Client: Which surface of the target does this binder cover?

Consultant: It lies along a short helix and the flanking loops of Suppressor of fused protein (SUFU) from Bradyrhizobium. The helix offers leucines among small polar side chains, with a charged residue near each end. All structures and outcomes here are computed predictions, untested by experiment.

Client: The target sequence, possibly one domain of the protein, is: MGESFGKSFTVVEATGDDGETQVWLAVAKPSQALTLVLSAVPEGWTAEVLSVGLTPKQQRMFEELNLEPGDVHRLDKA

The starting minibinder, 83 residues long, is: MSREEKRRFMRMLRAILKVIDKFRNSEDYLEFALDQLDRIVKRVGNEKLIKLFEAGKNIKSLEERLEFIKMMASLLLEYLKSQ

Each round alters the working design, meaning the best so far. What does R11F/M12N/D28I do?

Consultant: Binder Arg11 and Met12, in helix 1, rest against target Ser39, while Asp28, in helix 2, forms a salt bridge with target Lys29. The variant scores below the start and has no reliable pose. Losing the charge pair may contribute, but the replacements can't be separated.

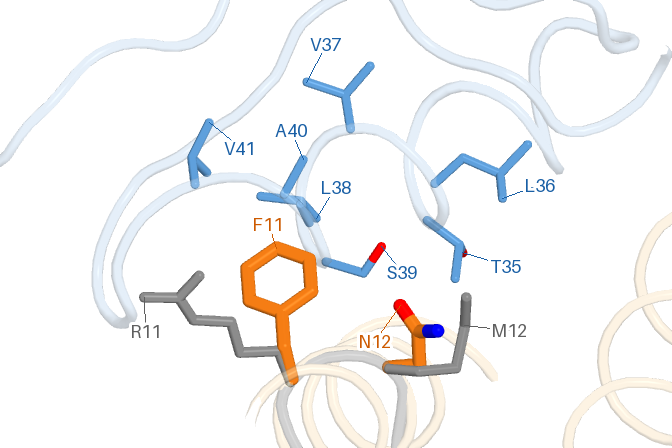
R11F/M12N on the earlier pose near target Ser39, with old side chains gray, new ones orange and target residues blue. Only one of the repeated predictions is pictured each time, with dashes for its possible hydrogen bonds; the description keeps to bonds found in a majority of the models.

Client: What about R11W/K18H/Y29N/F32Y?

Consultant: Besides Arg11, this changes binder Lys18, which hydrogen-bonds to the backbone of target Trp45, and two helix 2 rings. Tyr29 meets target Ser31 and Gln32 and hydrogen-bonds to Thr35; Phe32 covers target Gln32, Thr35 and Leu36. The result scores far below the start, with no dependable placement. Asparagine is probably too short to do tyrosine's job.

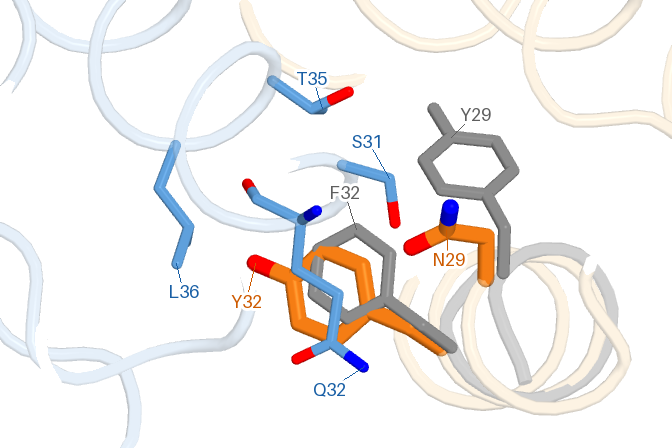
Y29N/F32Y on the earlier pose, beside target Ser31, Gln32, Thr35 and Leu36.

Client: And R11N/M12F/K18A/S74E?

Consultant: Binder Arg11 and Met12 touch target Ser39, Lys18 reaches target Trp45, and Ser74, in helix 4, has no steady contact. By the model, this version is less likely to bind. Its pose is uncertain, so contacts can't identify the cause.

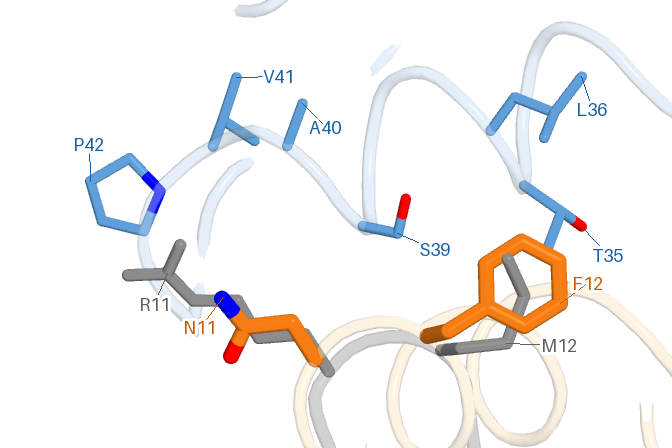
R11N/M12F near target Leu36, Ser39 and Val41.

Client: How does M12Y/F23H/Y29H fare?

Consultant: Binder Phe23, in helix 1, lies against target Ser31 and Leu34, with Tyr29 nearby on target Thr35 and Met12 at target Ser39. It scores well below the start, and no convincing pose emerges. The smaller, more polar histidines may cover the target helix poorly.

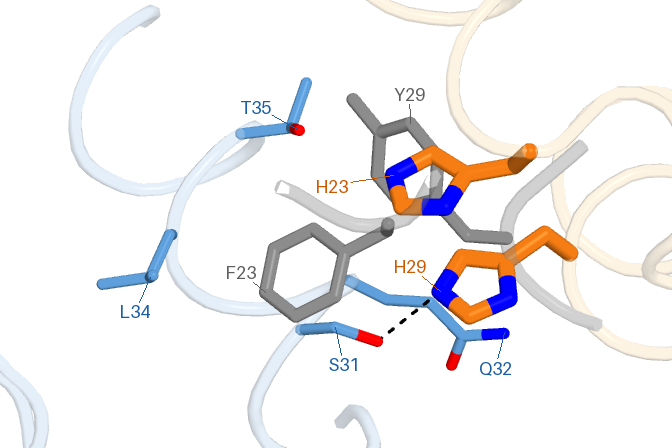
F23H/Y29H beside target Ser31, Gln32, Leu34 and Thr35.

Client: What happens with R14L/V19I/D28P?

Consultant: Binder Arg14 and Asp28 pair with target Glu43 and Lys29, respectively, while Val19 grazes target Thr35 and Leu38. Predicted binding becomes much less likely, with no settled pose. Neither salt bridge can survive these replacements, and proline might also disturb helix 2.

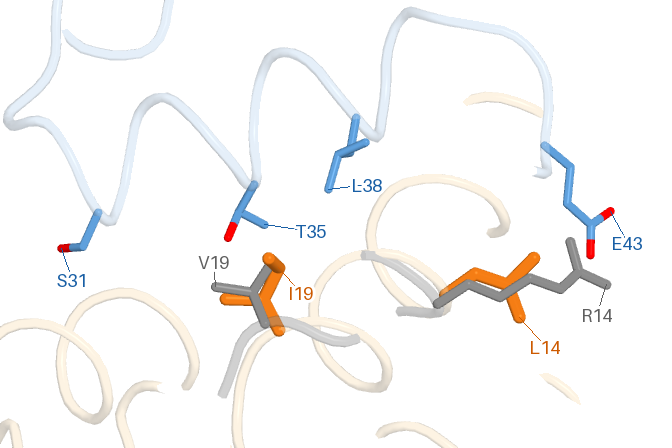
R14L/V19I near target Thr35, Leu38 and Glu43.

Client: And F23Y/Q36R/E47K?

Consultant: Binder Phe23 touches target Ser31 and Leu34; the binder's Gln36, in helix 2, and Glu47, in helix 3, lack steady contacts. This scores above the start and becomes the working design. Tyr23 keeps the ring's contacts, Arg36 brushes target Leu36 and Gly70, and binder Ala15 gains target Ser39. Tyrosine may suit this partly polar patch, though its contribution isn't isolated.

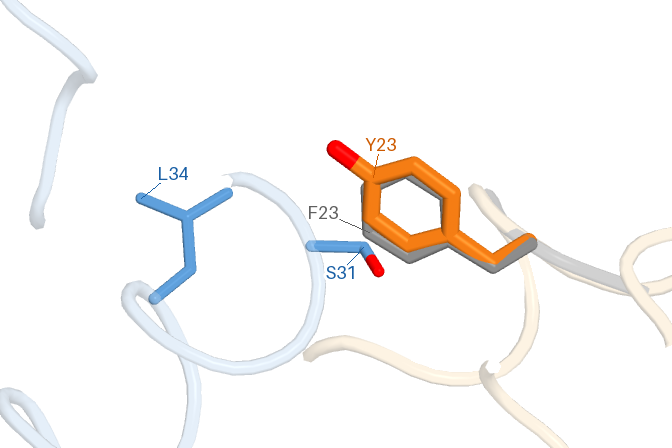
F23Y beside target Ser31 and Leu34.

Client: What does M10I/S26D/L52A change?

Consultant: Binder Met10 in helix 1, Ser26 in a loop and Leu52 in helix 3 have no regular partner on the target. The variant scores about level with the working design and isn't kept. Asp26 only skims target Ser31, so the interface seems little altered.

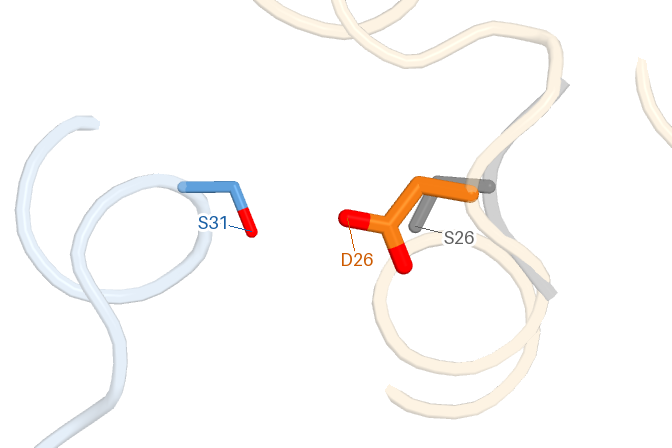
S26D beside target Ser31.

Client: How about R11P/R43K/L76I?

Consultant: Binder Arg11 meets target Ser39, whereas Arg43 in helix 2 and Leu76 in helix 4 make no lasting contact. It scores below the working design. Pro11 still touches target Ser39, but proline lacks the backbone hydrogen that a helix uses for bonding, so it may strain helix 1.

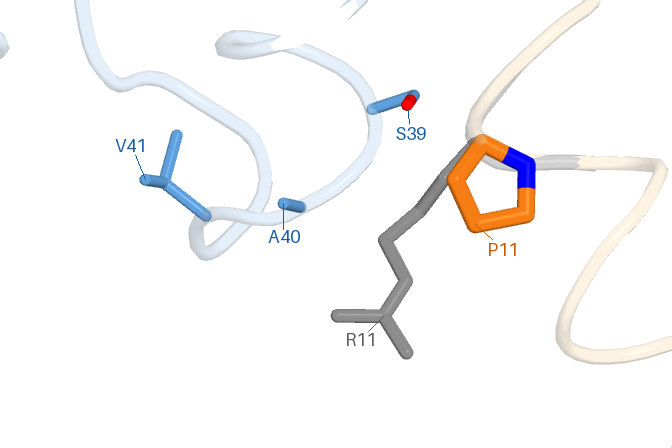
R11P near target Ser39, Ala40 and Val41.

Client: What comes of A15S/K18Y/D28T?

Consultant: Binder Ala15 nestles among target Thr35, Leu38 and Ser39. Lys18 touches target Leu38 and bonds to the Trp45 backbone, and Asp28 pairs with target Lys29. The variant scores far below the working design and can't be placed reliably. A hydroxyl may be unwelcome in alanine's snug site, and threonine can't supply the salt bridge.

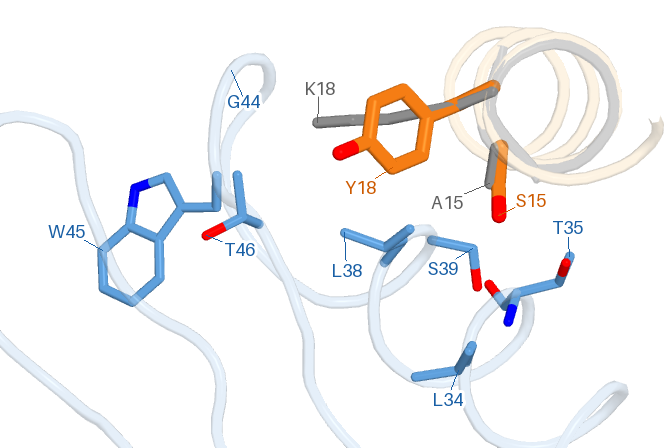
A15S/K18Y on the earlier pose, near target Thr35, Leu38, Ser39 and Trp45.

Client: And R11K/A15L/Y29R?

Consultant: Binder Arg11 sits at target Ser39, Ala15 tucks against the target helix, and Tyr29 contacts target Ser31 and Thr35. The model makes this far less likely to bind and offers no trustworthy pose. Leucine plausibly crowds the alanine site, while arginine gives up tyrosine's ring.

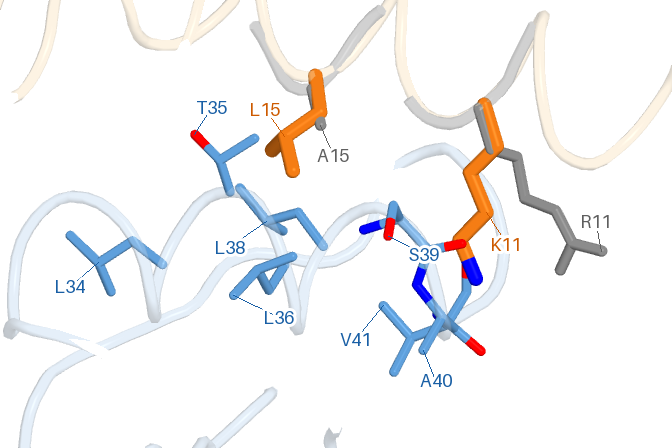
R11K/A15L on the earlier pose, near target Thr35, Leu38 and Ser39.

Client: What about K18M/S26D/S61K?

Consultant: Binder Lys18 lies on target Leu38 and bonds to the Trp45 backbone; binder loop residues Ser26 and Ser61 have no steady contacts. This scores above the working design, and all three replacements carry forward. Met18 loses the hydrogen bond but stays on target Leu38, and Asp26 grazes target Ser31. Since S26D also appears in the level round, methionine's nonpolar match to leucine is a plausible explanation, though unproven.

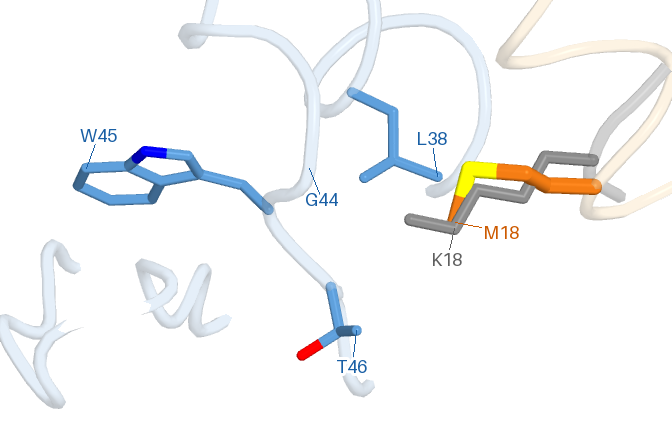
K18M beside target Leu38 and Trp45.

Client: How does K42R/E63R/F68H/S74T do?

Consultant: Binder Lys42 is in helix 2 and the others are in helix 4, none consistently touching the target. The variant scores above the working design and takes its place. The new residues make no steady contact either, so the interface doesn't explain the gain.

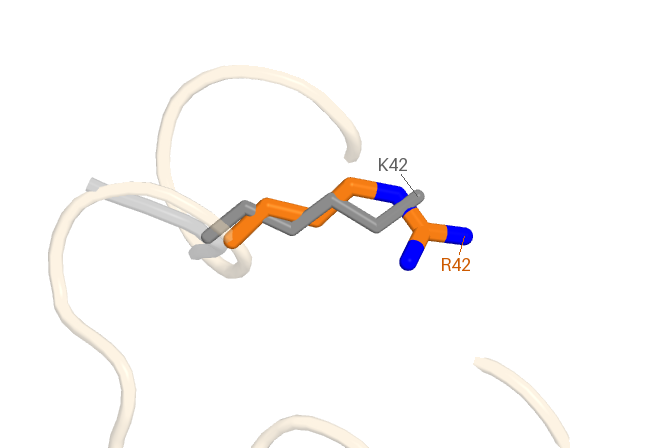
K42R, with no target residue close enough to draw.

Client: And R11N/K48E/L66Y?

Consultant: Binder Arg11 rests on target Ser39; Lys48 in helix 3 and Leu66 in helix 4 lack stable target contacts. By the model, this is more likely to bind, and it becomes the working design. Asn11 keeps target Ser39, the other two gain no partner, and binder Val19 now settles against target Thr35. Helix 1 may sit more snugly. R11N also belongs to an earlier losing set, which shows why a group's result can't be assigned to each member.

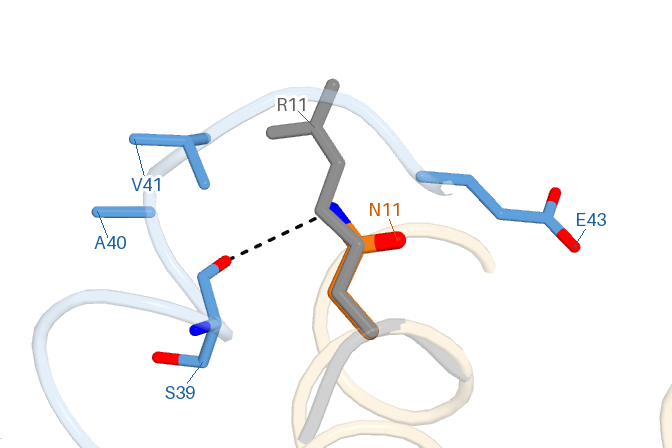
R11N near target Ser39, Val41 and Glu43.

Client: What does N11D/M18K/R36M/R43K do?

Consultant: Binder Asn11 touches target Ser39, Met18 lies on target Leu38, and Arg36 skims target Leu36 and Gly70; binder Arg43 has no steady partner. It scores far below the working design. Lys18 regains its bond to target Trp45, Asp11 keeps target Ser39, and Met36 loses arginine's light contacts. Aspartate might be repelled by target Glu43. Whatever the cause, the restored hydrogen bond doesn't offset it.

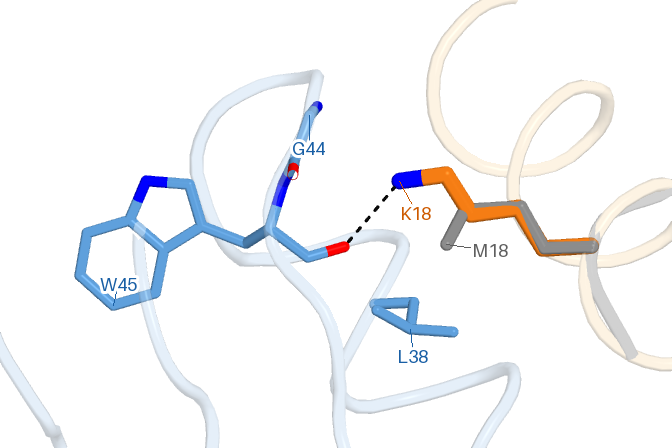
M18K beside target Leu38, Gly44 and Trp45.

Client: How about M12R/I16L/R36K?

Consultant: Binder Met12 rests on target Ser39, while Ile16 lightly meets target Thr35 and Arg36 brushes target Leu36 and Gly70. Binding is predicted to be much less likely. Leu16 presses closer to target Thr35, but Arg12 hardly reaches target Ser39 and Lys36 loses contact. Binder Ala15 and Val19 also lose their hold on target Ser39 and Thr35, respectively, suggesting that helix 1 shifts.

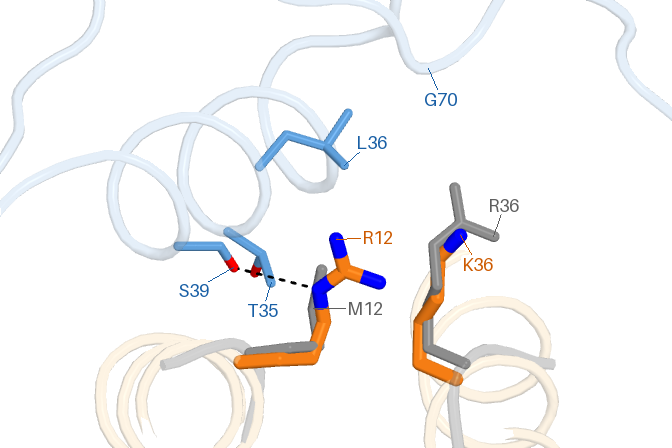
M12R/R36K near target Leu36, Ser39 and Gly70.

Client: And I16T/Y23E/F32Y?

Consultant: Binder Ile16 grazes target Thr35, Tyr23 covers target Ser31 and Leu34, and Phe32 spans target Gln32, Thr35 and Leu36. This scores well below the working design, without a credible pose. Each replacement adds polarity, which probably costs most beside the target's leucines.

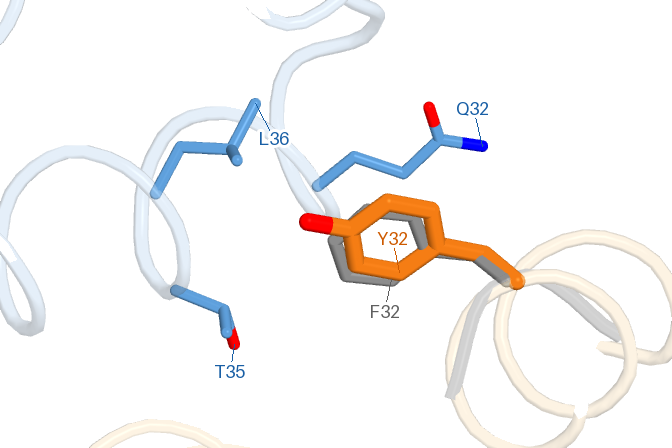
F32Y on the earlier pose, beside target Gln32, Thr35 and Leu36.

Client: What happens with M12H/Y23L/Y29S?

Consultant: Binder Met12 meets target Ser39, and the two tyrosines together cover target Ser31, Gln32, Leu34 and Thr35. The model finds the variant far less likely to bind and leaves its position unresolved. Removing both rings probably sacrifices broad packing, though His12 could also contribute.

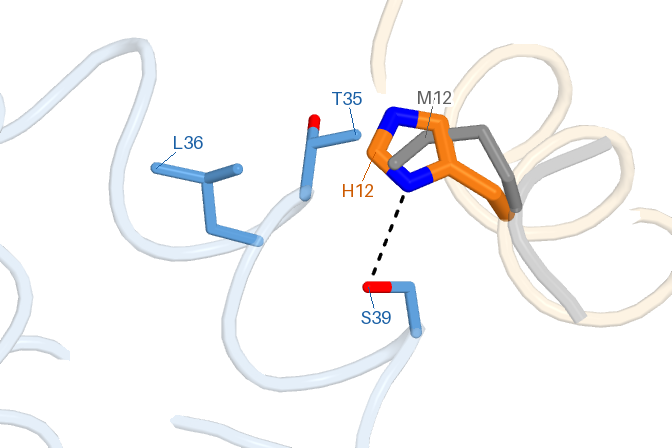
M12H near target Thr35, Leu36 and Ser39.

Client: What about R14K/A15Y/V19T/D28E?

Consultant: Binder Arg14 and Asp28 make the salt bridges, Ala15 fits against target Thr35, Leu38 and Ser39, and Val19 lies on target Leu34 and Thr35. It scores far below the working design, with no clear pose. Both charges are retained, so tyrosine's bulk at the alanine site is the leading suspect, although altered reach or threonine's polarity could matter.

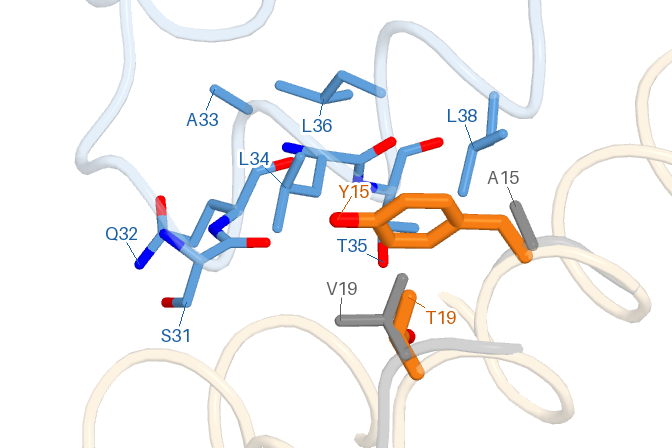
A15Y/V19T on the earlier pose, near target Leu34, Thr35 and Leu38.

Client: And D28Q/Y29L/F32T?

Consultant: Binder Asp28 pairs with target Lys29, while Tyr29 and Phe32 cover target Ser31, Gln32, Thr35 and Leu36. Computed binding is much less likely, and the placement is uncertain. Helix 2 probably loses its grip without that charge and those rings.

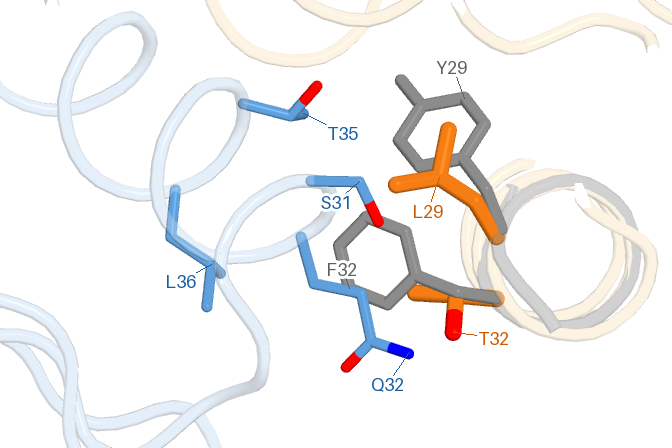
Y29L/F32T on the earlier pose, beside target Ser31, Gln32, Thr35 and Leu36.

Client: Which design is best overall?

Consultant: The one combining F23Y/Q36R/E47K, K18M/S26D/S61K, K42R/E63R/F68H/S74T and R11N/K48E/L66Y. It scores far above the start, and its interface is predicted with confidence.

Its sequence is: MSREEKRRFMNMLRAILMVIDKYRNDEDYLEFALDRLDRIVRRVGNKELIKLFEAGKNIKKLRERYEHIKMMATLLLEYLKSQ

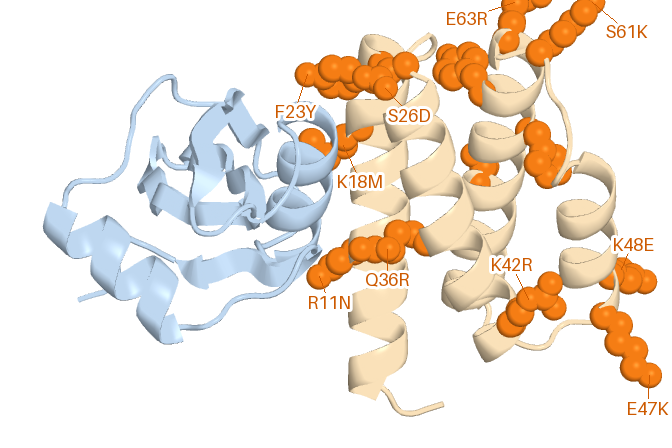
The final complex, with the target pale blue, the binder pale orange and side chains that differ from the start as orange spheres.

Client: So what does this target want from a binder?

Consultant: The predictions favor close, largely nonpolar packing along the target helix. On binder helix 1, that means tiny Ala15 against target Thr35, Leu38 and Ser39, Met18 on target Leu38, Val19 on target Leu34 and Thr35, and an aromatic ring at position 23 over target Ser31 and Leu34. Met12 and Asn11 meet target Ser39, with arginine also accommodated at position 11.

On helix 2, they favor Tyr29, hydrogen-bonded to target Thr35, and Phe32 reaching target Leu36. Salt bridges bracket the patch, from binder Arg14 to target Glu43 and from binder Asp28 to target Lys29.

They disfavor sets that enlarge binder Ala15, replace Met12, remove the interface rings, alter the salt bridges or put proline in a helix. Because every round changes several residues, each single-position preference remains an inference.